Student: The target is a DUF1643 domain-containing protein from Betaproteobacteria. Its site is a patch of loops with adjoining helices and strands, and the binder is an antibody Fv, numbered sequentially along each chain.

Target: MFVDPLVAERTIFNEDRTHRFTLFRHWGDVDDFAVGISMNPSGASEDMGDRTVDGMCERARKHWGVGAYYQLNVMSIRATDSSDLAKASTLWLPENDEWIRRLAPKARLVVASWGNPGHESGRGAVVESILREVCDPARVFCFGKNKTGAPVHPLYQRFDAPLMPFFETP

Starting design: VH: QVQLVQSGAEVKKPGSSVKVSCKASGYTFDKDQISWVRQAPGQGLEWIGGIFPVVGAANYNAKFQGRVTITVDKSTTTAYMELSSLRSEDTAVYFCARVFSAGFESGMDVWGQGTTVTVSS VL: DIQMTQSPSSLSASVGDRVTITCKASQSIKKRLAWYQQKPGKAPKFLIYAASKLQSGVPDRFSGSGSGTDFTLTISSLQPEDFATYFCQQSRRNPLTFGQGTKLEIK

Structure prediction before any mutation:
Amino acid sequence: MFVDPLVAERTIFNEDRTHRFTLFRHWGDVDDFAVGISMNPSGASEDMGDRTVDGMCERARKHWGVGAYYQLNVMSIRATDSSDLAKASTLWLPENDEWIRRLAPKARLVVASWGNPGHESGRGAVVESILREVCDPARVFCFGKNKTGAPVHPLYQRFDAPLMPFFETP
Amino acid sequence: QVQLVQSGAEVKKPGSSVKVSCKASGYTFDKDQISWVRQAPGQGLEWIGGIFPVVGAANYNAKFQGRVTITVDKSTTTAYMELSSLRSEDTAVYFCARVFSAGFESGMDVWGQGTTVTVSS
Amino acid sequence: DIQMTQSPSSLSASVGDRVTITCKASQSIKKRLAWYQQKPGKAPKFLIYAASKLQSGVPDRFSGSGSGTDFTLTISSLQPEDFATYFCQQSRRNPLTFGQGTKLEIK
């Protein structure tokens, strides 16, 4: 299977591929995109998907009417278990946050979904501050909020679950 | 050309509701927020809330939370604002406006003509 | 909420005058400020966004400046059609808030 050249170009890892900063997918206008921001990447790459990314892409295509999707995260280390994140190096956080600063303001909408682990790690607060600085707050959404105020992860959401505003909600 | 056309003037009694429509044309309705702003006689502008039509998500000024509902009908490219439990101080001209947004820059670049709502007994 | 305070509340000026209207935010809004012109019985008209960027079709005698909390709108040579009320509006945080307005009367 050939990898789409634009998907390969816009999916960004560090040199040893231990950290993924961006994952790109498209099906229409590549400059009209949504951004999702989750806890951290797992197995998806330019030539592999995963359930969470595939679900977000289908929502973006079918429900949000954009032509493309970027998956970003509050942490860039590739891990499948949140307990592994407690020992993760902070070396790549500045580049992770710079990708958010570059891409989020260009998105038609941003969907926050980092969950309680993002809240508990303090990374959710850092990314929230970035989004307020670079975006119109009215373009930032979530599927809902946990009791901590953290935006819920899409794994447990219905495919047609509505979005709600992330900022300044009562 | 981009245009927002609002429903006509309304006279209402205290305690009732009003639903104002805002028909959009000349642009891709789904892509831009619609805001609702009111202006009481001789007064300034007050933001009520806004909606992104693409996802149907609305945000409200907390002053109106619980009394206002903002909705869209994408098939007719029309936004609606319904204000309930009307009081005499809700007498105002109600405007819809399209929100231009580019990154963190924004402004209400196209306005409807306004809908006068008068609340009196 | 972010409070927006304009001054003066009203002013009178002659055609050809340079006019300056100020807007102060109760906390930093960076450059997230828009200016609107409103004539009696009409909807507001969008003039300036991002504190200083002119909307298409707005005459270049209008200019805006400022960042943080203090902002100005300047009309370099007042014309008869500039008689109106002017509003600033912040977009840093919901609720969006407007200044109370500055009524510009031509002598």

Tutor: Every structure and binding effect here is inferred by computation, not observed.

Student: What does tyrosine in place of light Asn94 do?

Tutor: The asparagine rests against target Glu168. The mutation is predicted to impair binding greatly. No reliable complex emerges, so crowding by the ring is only a guess.

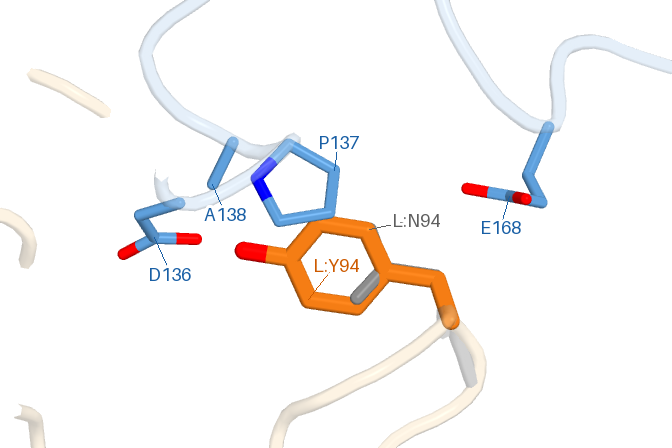
Tyrosine (orange) in place of light Asn94 (gray), overlaid on the starting pose, with target Asp136, Pro137, Ala138 and Glu168 (blue). Each close-up shows one of several predicted models, with close polar atoms joined by dashes; the description keeps to bonds found in a majority of the models.

Student: And phenylalanine in place of light Arg92?

Tutor: The arginine forms a salt bridge with target Glu133. This candidate is predicted to bind more tightly and becomes the template, the design that further mutations build on. Phe92 lies against target Arg132, taking over that packing from light Arg93, and hydrogen-bonds to it through its backbone. A neutral ring probably suits Arg132 better than another positive charge.

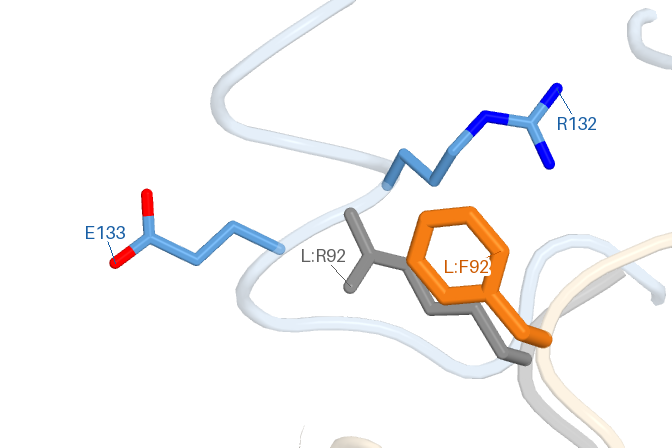
Phenylalanine in place of light Arg92, with target Arg132 and Glu133.

Student: What about histidine in place of light Arg32?

Tutor: This arginine hydrogen-bonds to the backbone of target Arg132, Glu133 and Cys135. Histidine is expected to hurt badly. The binder's placement becomes uncertain, perhaps because histidine cannot span those carbonyls.

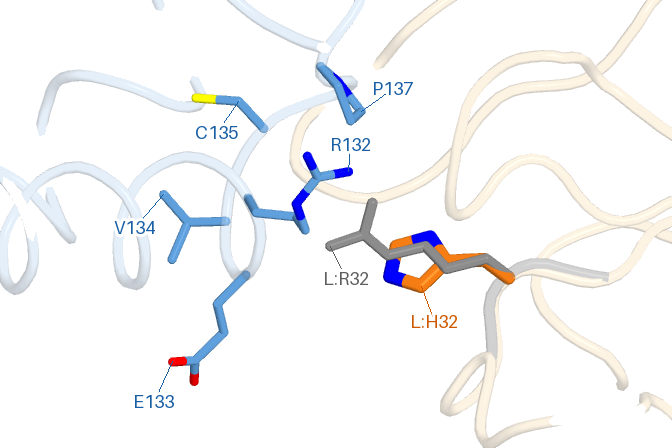
Histidine in place of light Arg32, overlaid on the template's pose, with target Arg132 to Cys135.

Student: How does tyrosine in place of light Asn94 fare on this template?

Tutor: Asn94 still touches target Glu168. The candidate is far less likely to bind, by the model, and again has no dependable pose.

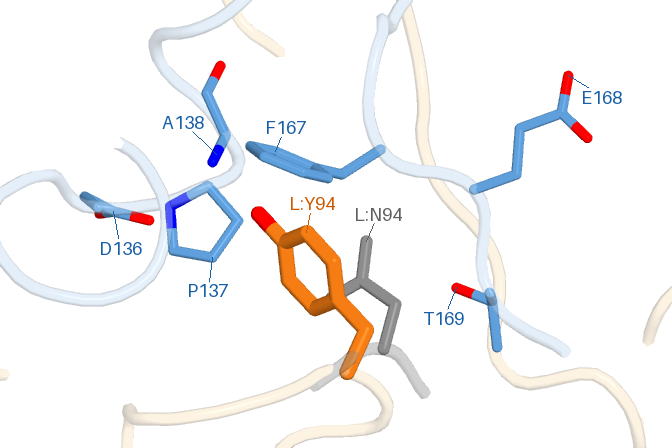
Tyrosine in place of light Asn94, with target Pro137, Phe167 and Glu168.

Student: And valine in place of heavy Gln33?

Tutor: The glutamine only grazes target Ala138. Valine is predicted to impair binding severely, leaving no trustworthy complex. So faint a contact doesn't explain the loss.

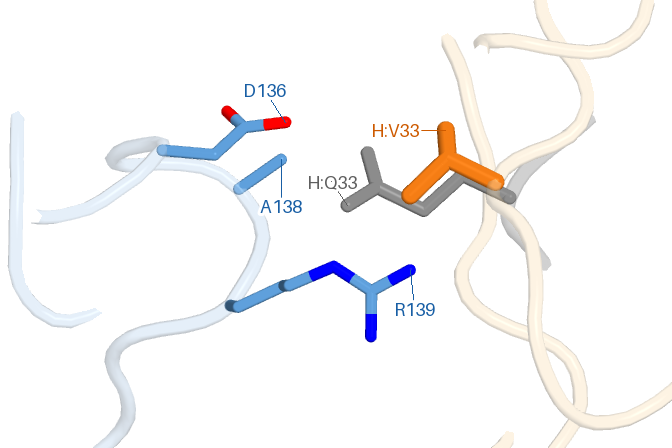
Valine in place of heavy Gln33, with target Asp136, Ala138 and Arg139.

Student: What about methionine in place of heavy Phe52?

Tutor: The ring sits against target Arg108 and Phe141. This candidate is predicted to bind much more weakly, with no settled pose. Methionine is hydrophobic too, so the flat, rigid ring may be what matters.

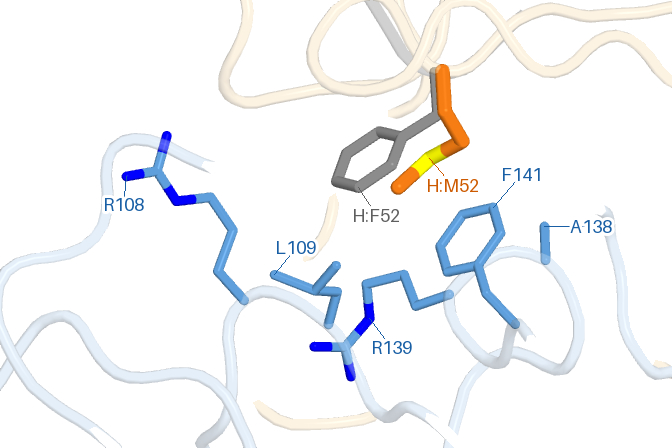
Methionine in place of heavy Phe52, overlaid on the template's pose, with target Arg108, Leu109 and Phe141.

Student: And asparagine in place of heavy Phe52?

Tutor: The same contacts with target Arg108 and Phe141 are involved. Asparagine is also expected to hurt greatly, and the binder cannot be placed reliably. A small polar group presumably cannot replace aromatic packing either.

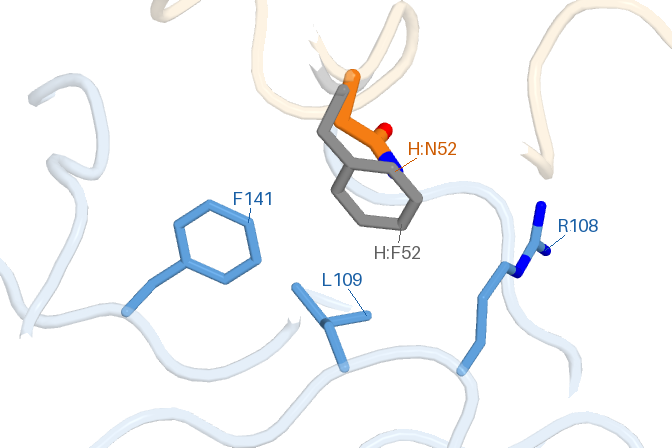
Asparagine in place of heavy Phe52, overlaid on the template's pose, with target Arg108, Leu109 and Phe141.

Student: What does alanine in place of light Asn94 do?

Tutor: It trims the side chain touching target Glu168. By the model, binding becomes far less likely, with no clear arrangement. Since larger and smaller residues both lose, asparagine's particular shape and polarity may matter.

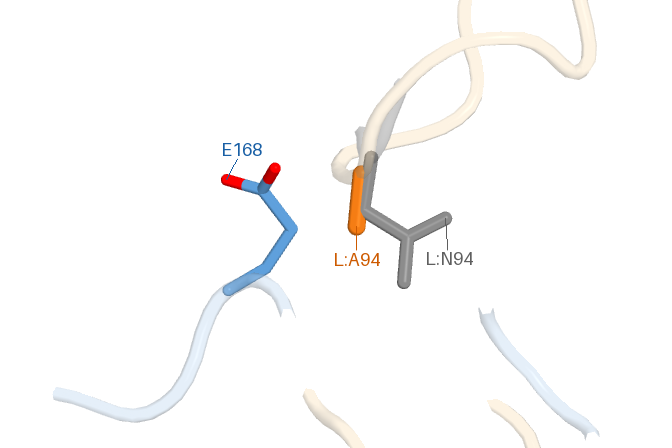
Alanine in place of light Asn94, with target Glu168.

Student: And phenylalanine in place of heavy Ala57?

Tutor: The alanine nestles against target Phe141 and Pro165. The mutation is predicted to impair binding sharply. No convincing complex forms; there is probably too little room for a ring.

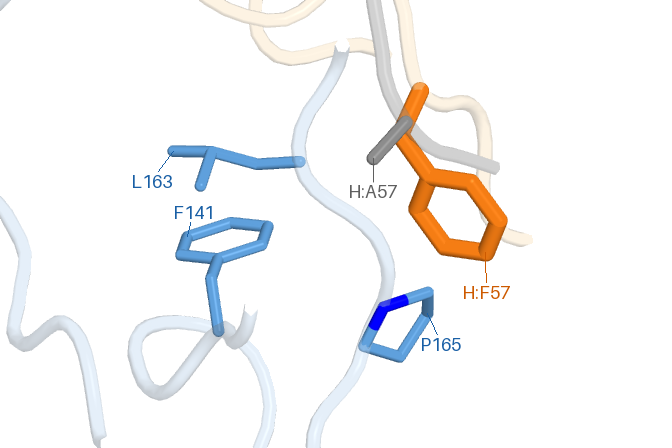
Phenylalanine in place of heavy Ala57, with target Phe141, Leu163 and Pro165.

Student: What about glycine in place of light Ser91?

Tutor: The serine just brushes target Pro137. Glycine is expected to hurt a great deal, and the pose is uncertain. Contacts don't account for this, though glycine might loosen light CDR3.

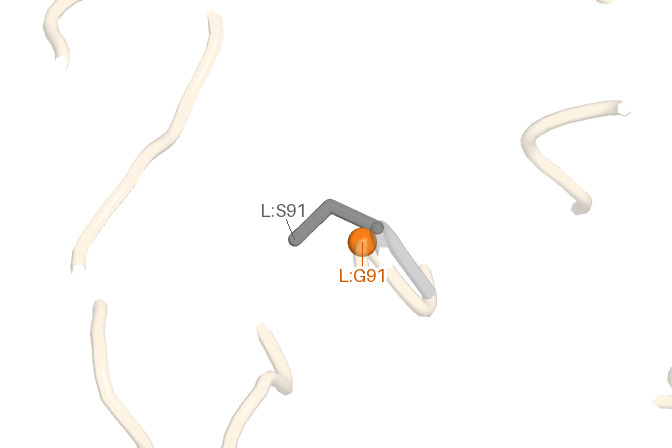
Glycine in place of light Ser91, with no target residue close enough to draw.

Student: And asparagine in place of heavy Phe104?

Tutor: Phe104 leans on target Val134, and their backbones hydrogen-bond. Asparagine is predicted to improve binding, so it joins the template. It keeps those contacts, hydrogen-bonds to the backbone of target Glu133 and touches Cys135. The backbone of light Asn94 also gains a hydrogen bond to target Glu168. An amide likely suits this exposed target backbone better than a ring does.

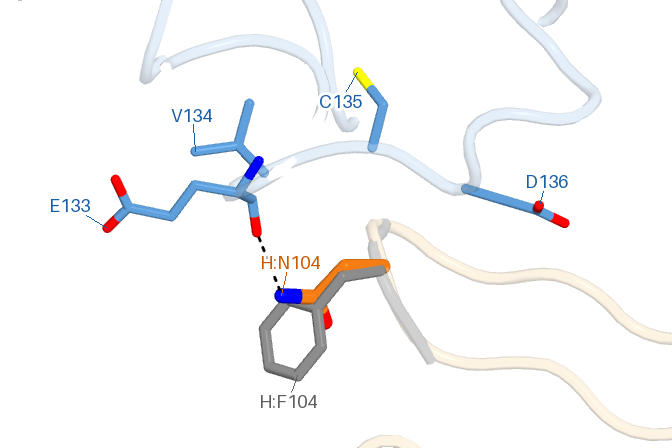
Asparagine in place of heavy Phe104, with target Glu133 to Asp136.

Student: With that included, what does tyrosine in place of light Asn94 do?

Tutor: Asn94 now has both packing and a backbone hydrogen bond with target Glu168. Once more, the candidate is predicted to bind far more weakly and lacks a reliable pose. The mismatch seems local to this position.

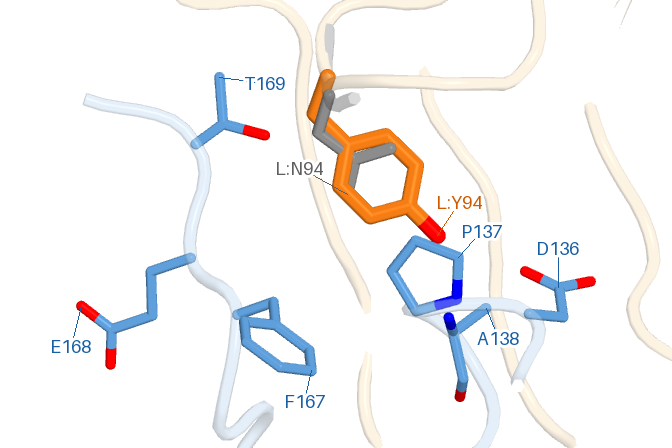
Tyrosine in place of light Asn94, with target Pro137, Phe167 and Glu168.

Student: What about arginine in place of heavy Val99?

Tutor: The valine, in heavy CDR3, makes no consistent target contact. Arginine is expected to help, and this candidate becomes the template. It forms a salt bridge with target Asp136. Nearby, heavy Ser101 gains packing against target Arg139, and heavy Gly103 a hydrogen bond with target Pro105, backbone to backbone. The long, positive side chain probably helps by reaching a carboxylate that valine cannot.

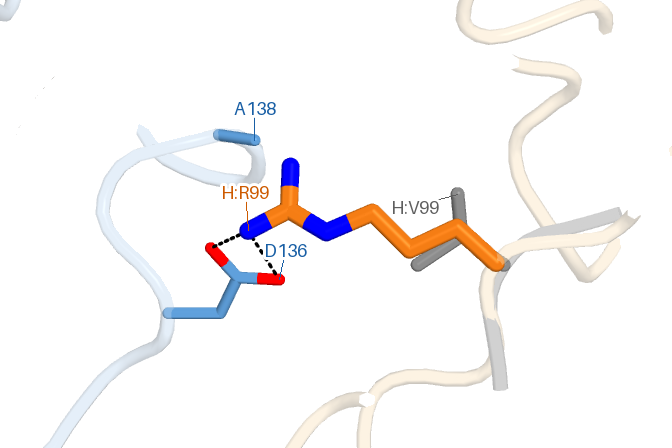
Arginine in place of heavy Val99, with target Asp136 and Ala138.

Student: And leucine in place of heavy Lys31?

Tutor: In this template, the lysine only skims target Asp32 and Arg108. Leucine makes the candidate much less likely to bind, by the model. It rests on target Arg108, and its backbone hydrogen-bonds to Arg139. Heavy Phe52 trades target Arg108 for Ala138 and Arg139, and heavy Gln65 meets target Pro170. Meanwhile, heavy Asn104 loses target Cys135, and light Phe92 loses its hydrogen bond. The whole interface may shift unfavorably, despite the new contacts.

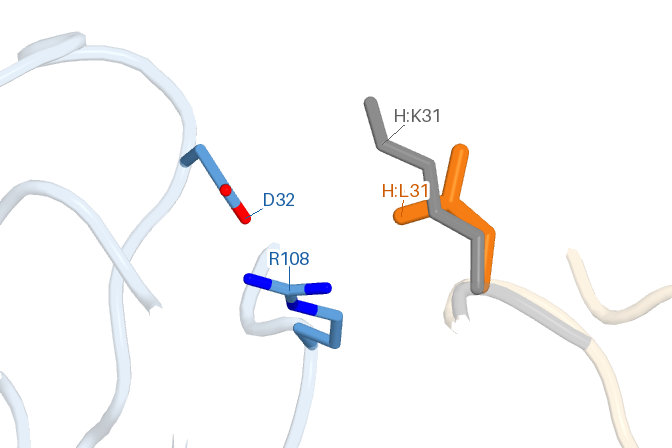
Leucine in place of heavy Lys31, with target Asp32 and Arg108.

Student: What does histidine in place of heavy Ser101 do?

Tutor: The serine touches and hydrogen-bonds to target Asp136 and Arg139. Histidine is predicted to impair binding. It keeps these contacts except the hydrogen bond to Arg139, while heavy Phe52 moves from target Arg108 to Arg139. A small hydroxyl seems better at bridging the two charged residues.

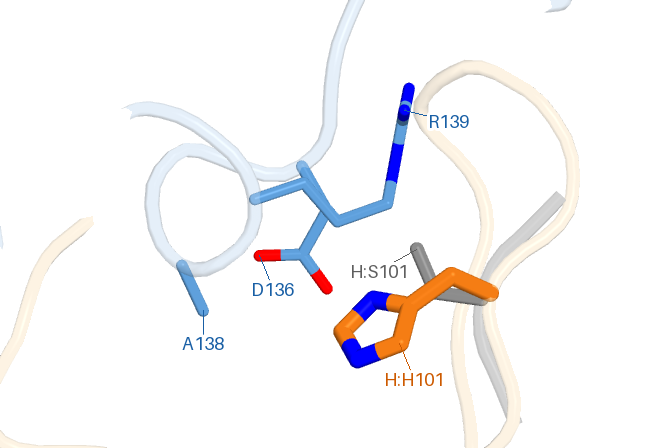
Histidine in place of heavy Ser101, with target Asp136, Ala138 and Arg139.

Student: And asparagine in place of light Arg93?

Tutor: The arginine lies against target Glu168 in a salt bridge, but also near the like charge of target Arg132. The mutation is expected to hurt severely. Asn93 hydrogen-bonds to Arg132, but the salt bridge goes, as do light Phe92's contacts with Arg132 and light Asn94's hydrogen bond. Those losses apparently outweigh any relief from repulsion.

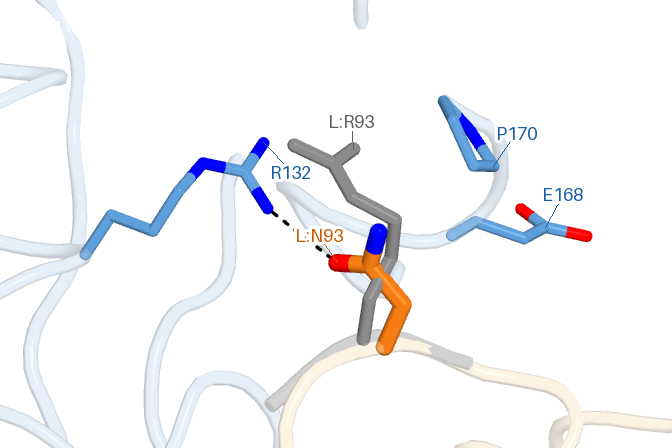
Asparagine in place of light Arg93, with target Arg132, Glu168 and Pro170.

Student: What about tyrosine in place of heavy Gln33?

Tutor: The glutamine now lightly touches target Asp136, Ala138 and Arg139. Predicted binding is about the same, so the template stays. Tyrosine settles against Ala138, and heavy Ala57 gains contact with target Met164 and Pro165, apparently for no net benefit.

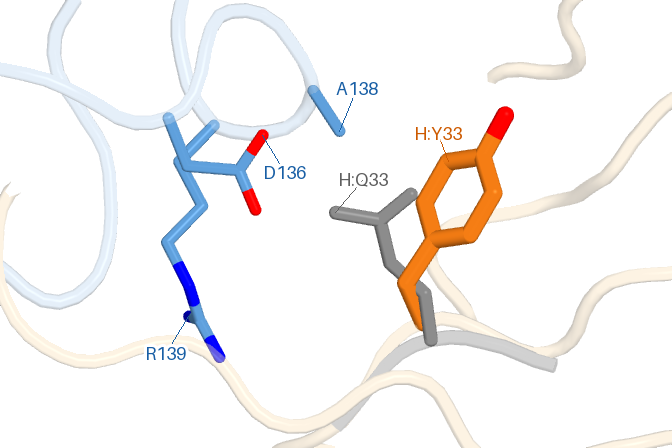
Tyrosine in place of heavy Gln33, with target Asp136, Ala138 and Arg139.

Student: Which design comes out best overall?

Tutor: The one combining light Phe92, heavy Asn104 and heavy Arg99. It is predicted to bind far more tightly than the start, and its interface is modelled with confidence.

Final design: VH: QVQLVQSGAEVKKPGSSVKVSCKASGYTFDKDQISWVRQAPGQGLEWIGGIFPVVGAANYNAKFQGRVTITVDKSTTTAYMELSSLRSEDTAVYFCARRFSAGNESGMDVWGQGTTVTVSS VL: DIQMTQSPSSLSASVGDRVTITCKASQSIKKRLAWYQQKPGKAPKFLIYAASKLQSGVPDRFSGSGSGTDFTLTISSLQPEDFATYFCQQSFRNPLTFGQGTKLEIK

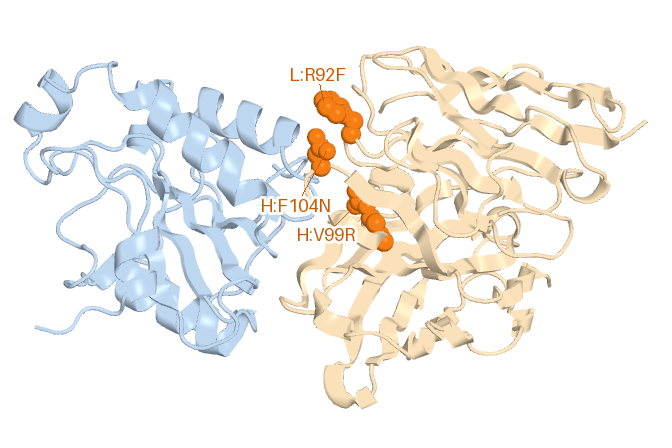
The final complex, with the target pale blue, the binder pale orange and side chains that differ from the start as orange spheres.

Student: So what does this target want from a binder?

Tutor: The predictions favor polar partners along target Arg132 to Arg139: light Arg32 and heavy Asn104 for the exposed backbone, positive heavy Arg99 for Asp136, and small heavy Ser101 for both Asp136 and Arg139. Heavy Gly103 adds backbone pairing.

They also favor hydrophobic cover over target Trp64, Phe141 and Leu163, from aromatic heavy Phe52 and compact heavy Val54, Val55 and Ala57. In light CDR3, they prefer a ring at 92 against target Arg132, with arginine at 93 and asparagine at 94 beside target Glu168.

They argue against removing the ring at heavy 52, adding bulk at heavy 57 or 101, shortening light Arg32 or Arg93, and putting tyrosine or alanine at light 94. Even faint contacts call for care: leucine at heavy 31, valine at heavy 33 and glycine at light 91 are all expected to hurt greatly.